# Recognizing a Hyphomicrobiales protein tyrosine phosphatase

This site on a protein tyrosine phosphatase from Hyphomicrobiales poses a problem of mixed chemistry. A largely nonpolar helix and a loop bearing aromatic side chains lie beside a patch of charged and hydroxyl groups. A binder spanning them has to cover oily surface while compensating any polar group that it takes out of water.

The target sequence is: MAFLPATLMTGIHFSRIILTDNFHEVVPGQLYRSAQPSGADLSDYKSRYGIRTVVNLRGEGRSAWYREEAETTAREGLVLINFRMSAYRALTLEESRALVAILRDAPKPILIHCKSGADRTGLASVIYESQIAGKDEKTAERQLSIAFGHFAVPFLSSAYAMDESWKDFEATLDGLDQQPKT

The starting design, a 65-residue minibinder with two helices and an acidic tail, is: LSDVQVFSILIAIHNDLAIKEYERIVKKNGSGKAVEEAKIELILTLAVSKITLELFIKFKGNDDD

All structures and changes in binding described here come from computation, not experiment. Target residues are labelled as such, and all others belong to the binder. Each variant is made from, and compared with, the current lead, initially the starting design.

## Helix 1 and the aromatic patch

The first variant combines S2→A at the N-terminus, D3→L in helix 1, and L44→V and F56→A in helix 2. It is expected to be a far weaker binder. No reliable bound arrangement emerges, so new contacts cannot be assigned. In the lead, F56 lies against target F14 and F151, and L44 against target L4. Removing the aromatic ring is a plausible cause, though the four mutations cannot be separated.

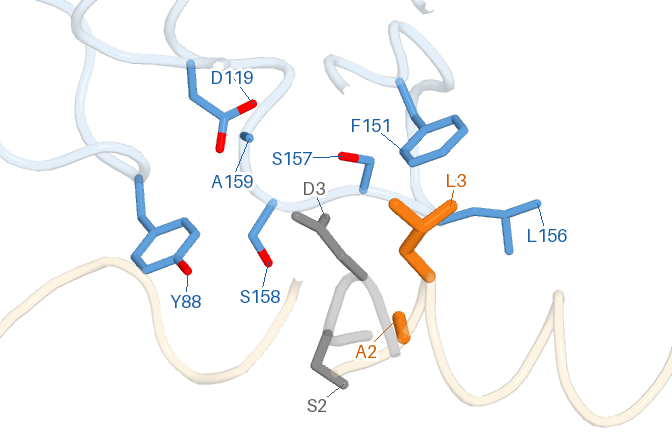
D3→L and S2→A near target Y88, D119 and S158, with old side chains in gray, new ones in orange and target residues in blue. Only one of the repeated predictions is pictured each time, with dashes for its possible hydrogen bonds; the description keeps to bonds found in a majority of the models.

D16→Y, in helix 1, leaves predicted binding about the same. Neither side chain makes lasting contact with the target, and the mutation is not kept.

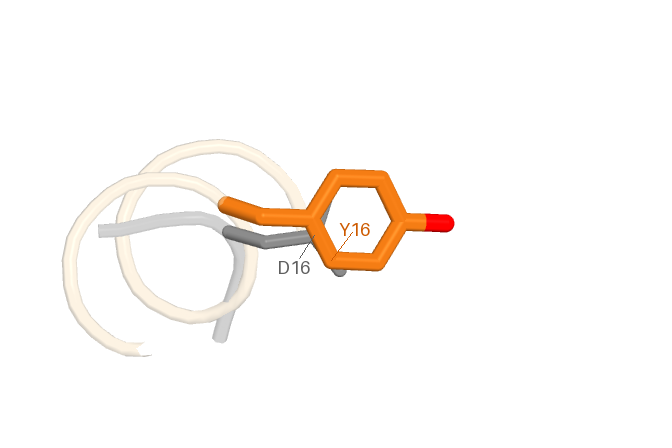
D16→Y, with no target residue close enough to be drawn.

## Helix 2 along the target's N-terminal helix

With V48→A and F59→H, both in helix 2, the modelled interface improves, and this variant becomes the current lead. Alanine retains only target T7 where valine also reached target L4 and L8. Histidine gives up target S116 and A118 but stays against target F14, I17 and I18, and adds a hydrogen bond to the backbone of target G149. A ring with a polar edge may suit this boundary between nonpolar side chains and exposed backbone, although this pair alone cannot assign the credit.

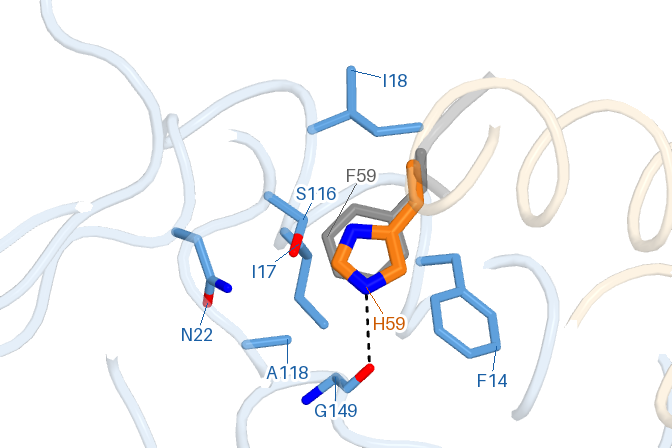
F59→H among target F14, I17, I18 and G149.

T52→V, midway along helix 2, is computed to be favorable and is carried forward. Threonine hydrogen-bonds to the backbone of target T7 and touches target T10 and G11, whereas valine rests on target T7 and T10. The two are nearly the same size, which suggests that a methyl group serves better here than a hydroxyl, whose hydrogen bond may not repay the cost of leaving water.

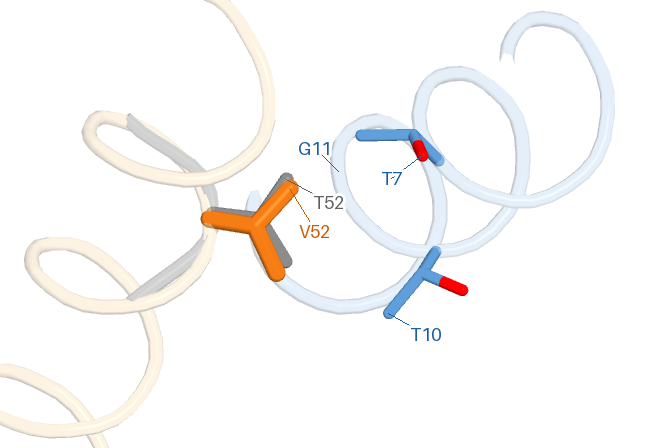
T52→V beside target T7, T10 and G11.

## The target's loops and the edges of the site

V6→R, in helix 1, is expected to give a weaker binder and is dropped. Valine nestles among target F151, V153 and L156, while arginine only grazes target residues 154 to 158. L10 also moves from target F151 to target L156. A long, charged side chain appears poorly matched to this nonpolar cluster.

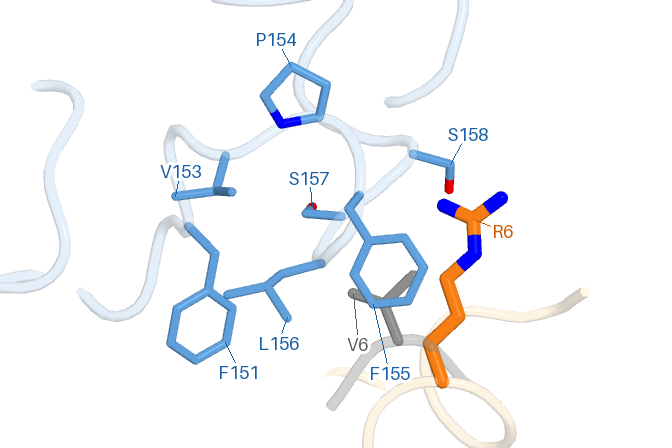
V6→R beside target F151, V153 and L156.

Pairing L44→F in helix 2 with N62→L in the tail is computed to be roughly neutral, so the lead stands. Phenylalanine meets target L4 just as leucine does. Position 62 loses its backbone hydrogen bond to target K115, while L1 gains one to target S158, perhaps in compensation.

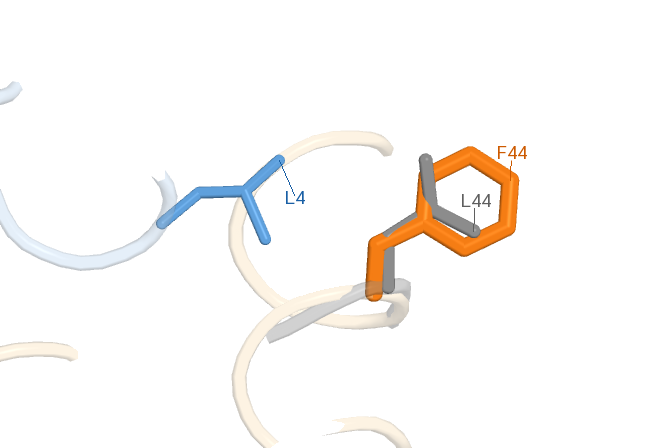
L44→F next to target L4.

After K58→Q and H59→N, near the end of helix 2, the modelled interface deteriorates sharply, and neither is kept. Glutamine preserves the contact with target I18. Asparagine, however, reaches only target F14, losing target I17 and I18 and the hydrogen bond to target G149. The contacts point to position 59, where polarity without a ring's breadth seems insufficient.

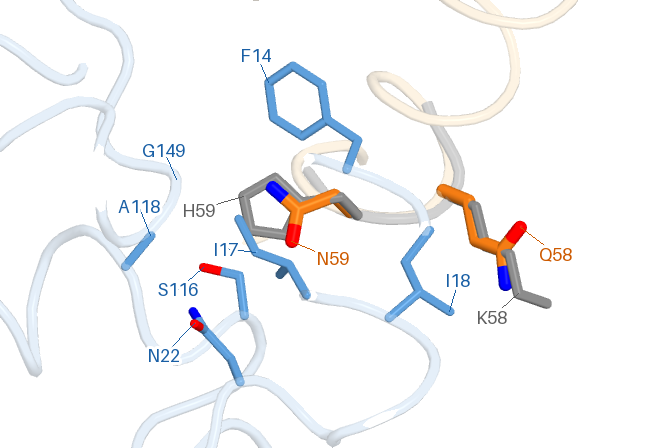
H59→N and K58→Q near target F14, I17, I18 and G149.

The next variant carries D3→H and L10→W in helix 1, T45→F in helix 2 and D64→M in the tail. It is computed to be unfavorable and is set aside. H3 removes a like-charge pairing with target D119 and hydrogen-bonds to target Y88, while W10 stays on target F151. But F45 forfeits the hydrogen bond to the backbone of target L4, and M64 loses a salt bridge to target R120 and hydrogen bonds to target S86 and A87. These polar losses may outweigh the new contacts.

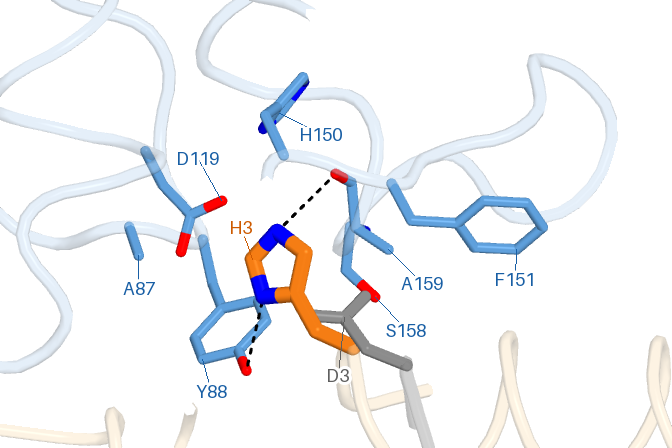
D3→H near target Y88, D119 and A159.

## Inner and outer faces of the helices

D16→Y in helix 1, together with I43→E, A48→V and I57→K in helix 2, is expected to give a stronger binder, and all four enter the current lead. The restored valine contacts target T7 and L8, which alanine by now only brushes. The other three positions have no sustained contact with the target, before or after. Fuller packing at 48 is the visible explanation, but replacing two isoleucines away from the interface with charged residues could also contribute.

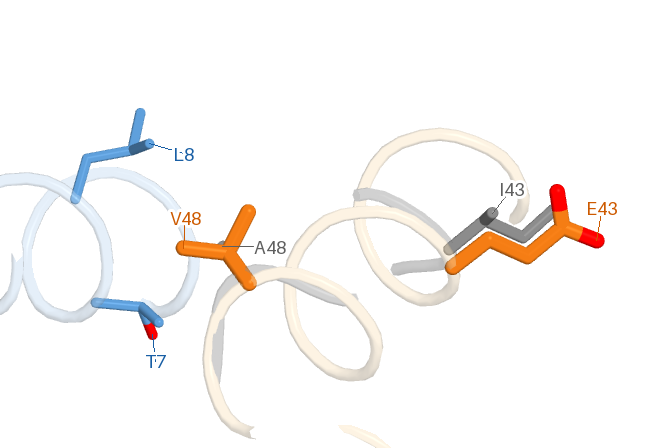
A48→V and I43→E, with target T7 and L8.

The combination of L1→I at the N-terminus, H14→F in helix 1, and T45→S and K60→Y in helix 2 is computed to be strongly unfavorable, leaving the lead unchanged. Tyrosine gains contacts with target F14, G149 and F151 but sacrifices the salt bridge to target D119. Hydrogen bonds also disappear between position 1 and target S158, and between position 14 and target F3 and T7. S45 bonds to target T7 instead of the backbone of target L4. The added aromatic surface apparently cannot replace this polar network.

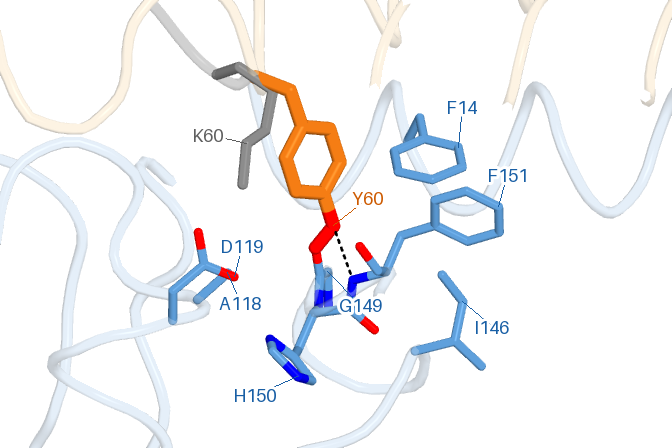
K60→Y among target F14, D119, G149 and F151.

L10→Y in helix 1 with V52→A in helix 2 is expected to be a weaker binder and is not adopted. Tyrosine keeps leucine's partner, target F151. Alanine only skims target T10, on which valine sits, so lost bulk at 52 is a likely cause, though tyrosine may share responsibility.

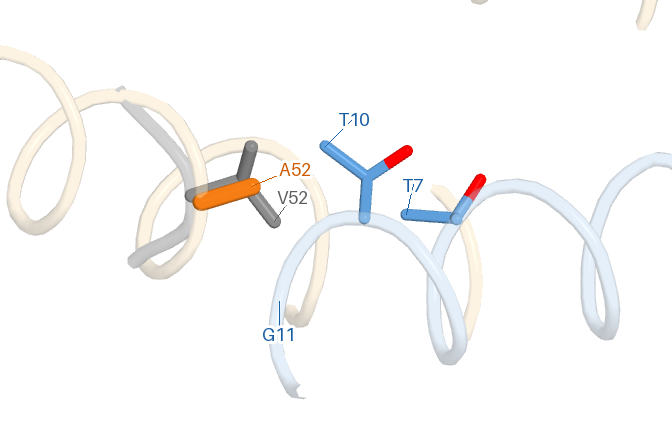
V52→A beside target T7, T10 and G11.

## Helix 2 and the acidic tail

The modelled interface deteriorates greatly with L17→V in helix 1, L55→F and F56→M in helix 2, and D65→S in the tail, so the lead is retained. The binder shifts on the target. F55 reaches target F14, I17 and G149, but M56 loses target F14 and V17 loses target F3. Serine abandons the salt bridges from D65 to target R58 and R120. With packing, charge and placement all altered, no single cause stands out.

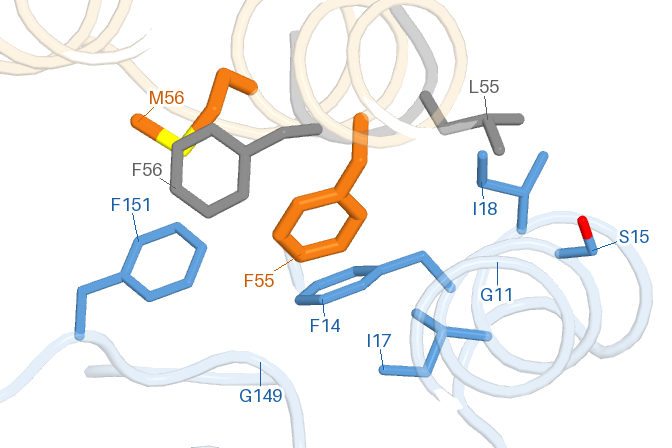
L55→F and F56→M near target F14, I17, I18 and F151.

E41→A and S49→E in helix 2, with N62→S and D65→E in the tail, are expected to produce a much weaker binder and are discarded. Glutamate at 65 keeps the salt bridges but loses aspartate's close fit against target R58, K115 and R120. A41 and S62 scarcely reach their former partners, target L4 and K115. E49 hydrogen-bonds to target T7 while H14 loses its own bonds there, suggesting competition for one hydroxyl.

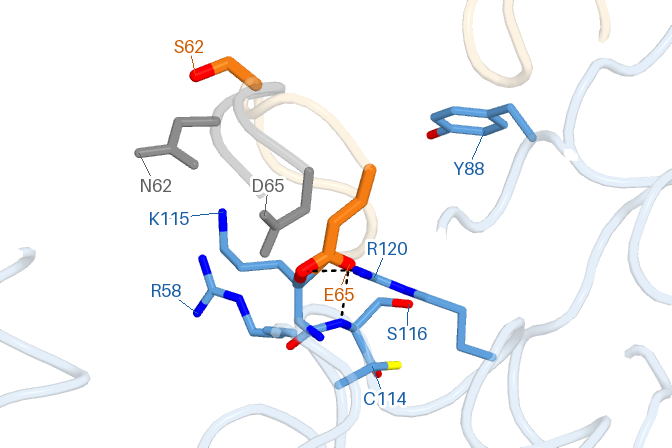
D65→E and N62→S near target R58, K115 and R120.

## The helical contact and its aromatic neighbors

A18→T in helix 1 plus V48→N in helix 2 is computed to be highly unfavorable, and the lead holds. Threonine still touches target F3. Asparagine stays against target T7 and L8 and hydrogen-bonds to the former, but H14 again loses its bonds to target F3 and T7. A new polar group here may disrupt more than it supplies.

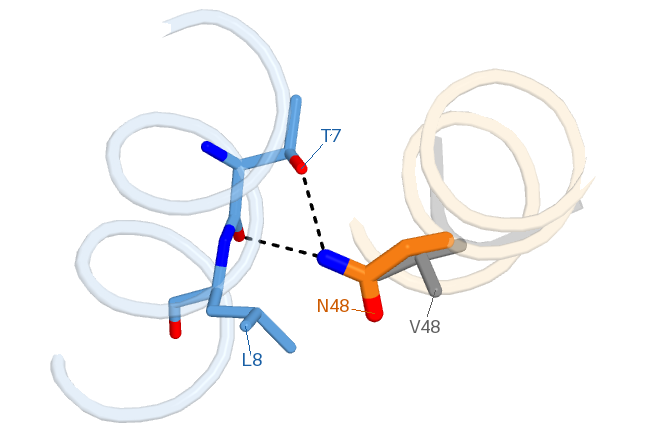
V48→N beside target T7 and L8.

On its own, the helix 2 reversion H59→F is expected to weaken binding, so histidine stays. Phenylalanine covers the same residues and adds target A118, but cannot hydrogen-bond to target G149. D3 also loses its bonds to the backbone of target S158 and A159. This variant isolates histidine's predicted advantage and supports the inference that its polar edge matters.

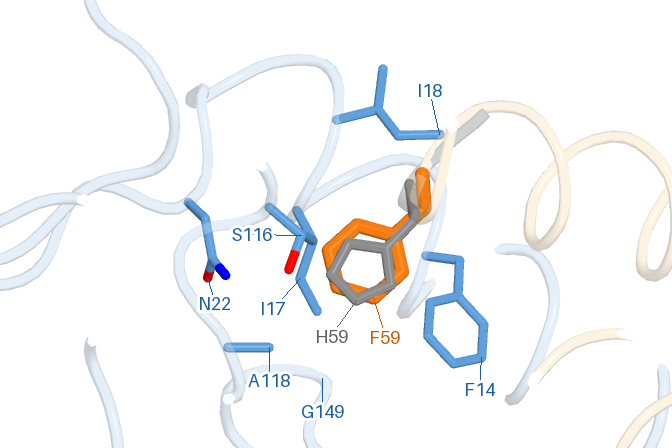
H59→F among target F14, I17, I18, A118 and G149.

With F7→I in helix 1 and K58→Y in helix 2, the modelled interface deteriorates, and neither is retained. Phenylalanine bridges target F14 and F151, whereas isoleucine reaches only the latter. Tyrosine maintains the contact with target I18, but neighboring H59 loses target I17. Either loss could account for the result.

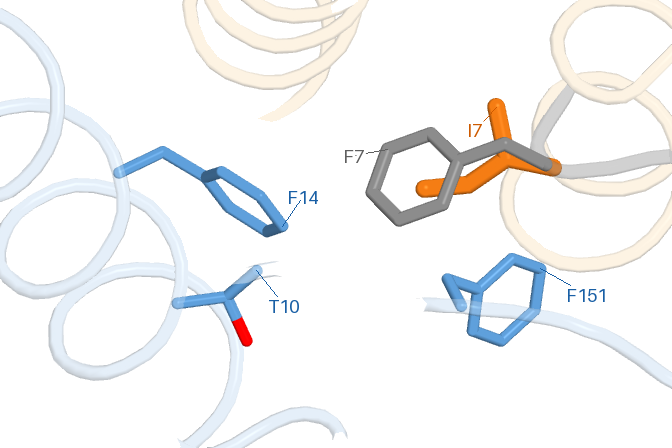
F7→I near target T10, F14 and F151.

## The interface as a whole

The best design carries D16→Y, I43→E, T52→V, I57→K and F59→H, with position 48 back to valine. It is expected to be a far stronger binder than the starting design, and its interface is predicted with confidence.

Its sequence is: LSDVQVFSILIAIHNYLAIKEYERIVKKNGSGKAVEEAKIELELTLAVSKIVLELFKKHKGNDDD

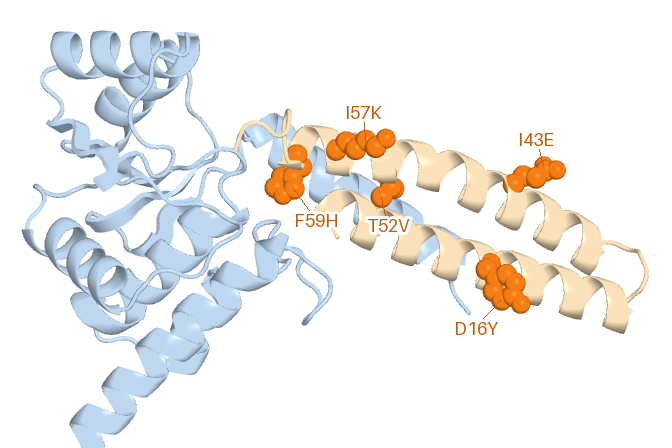
The final complex, with the target in pale blue, the binder in pale orange and side chains that differ from the start as orange spheres.

The predictions favor a nonpolar core of well-fitted side chains: valine at 6 against the target's loop, valines at 48 and 52 along its N-terminal helix, and aromatic rings at 7 and 56 spanning target F14 and F151. At 59 they favor histidine, a ring that can also hydrogen-bond to backbone. Single mutations support the choices at 6, 52 and 59, while the rest are inferred from combinations.

Around that core, the favored designs keep specific polar pairs: H14 with target T7, T45 with the backbone of target L4, K60 with target D119, and an acidic tail facing target R58, K115 and R120. The predictions argue against arginine at 6, smaller side chains at 7, 52, 56 or 59, new polar groups at 48 or 49 that may compete with H14, and trading salt bridges for extra nonpolar surface.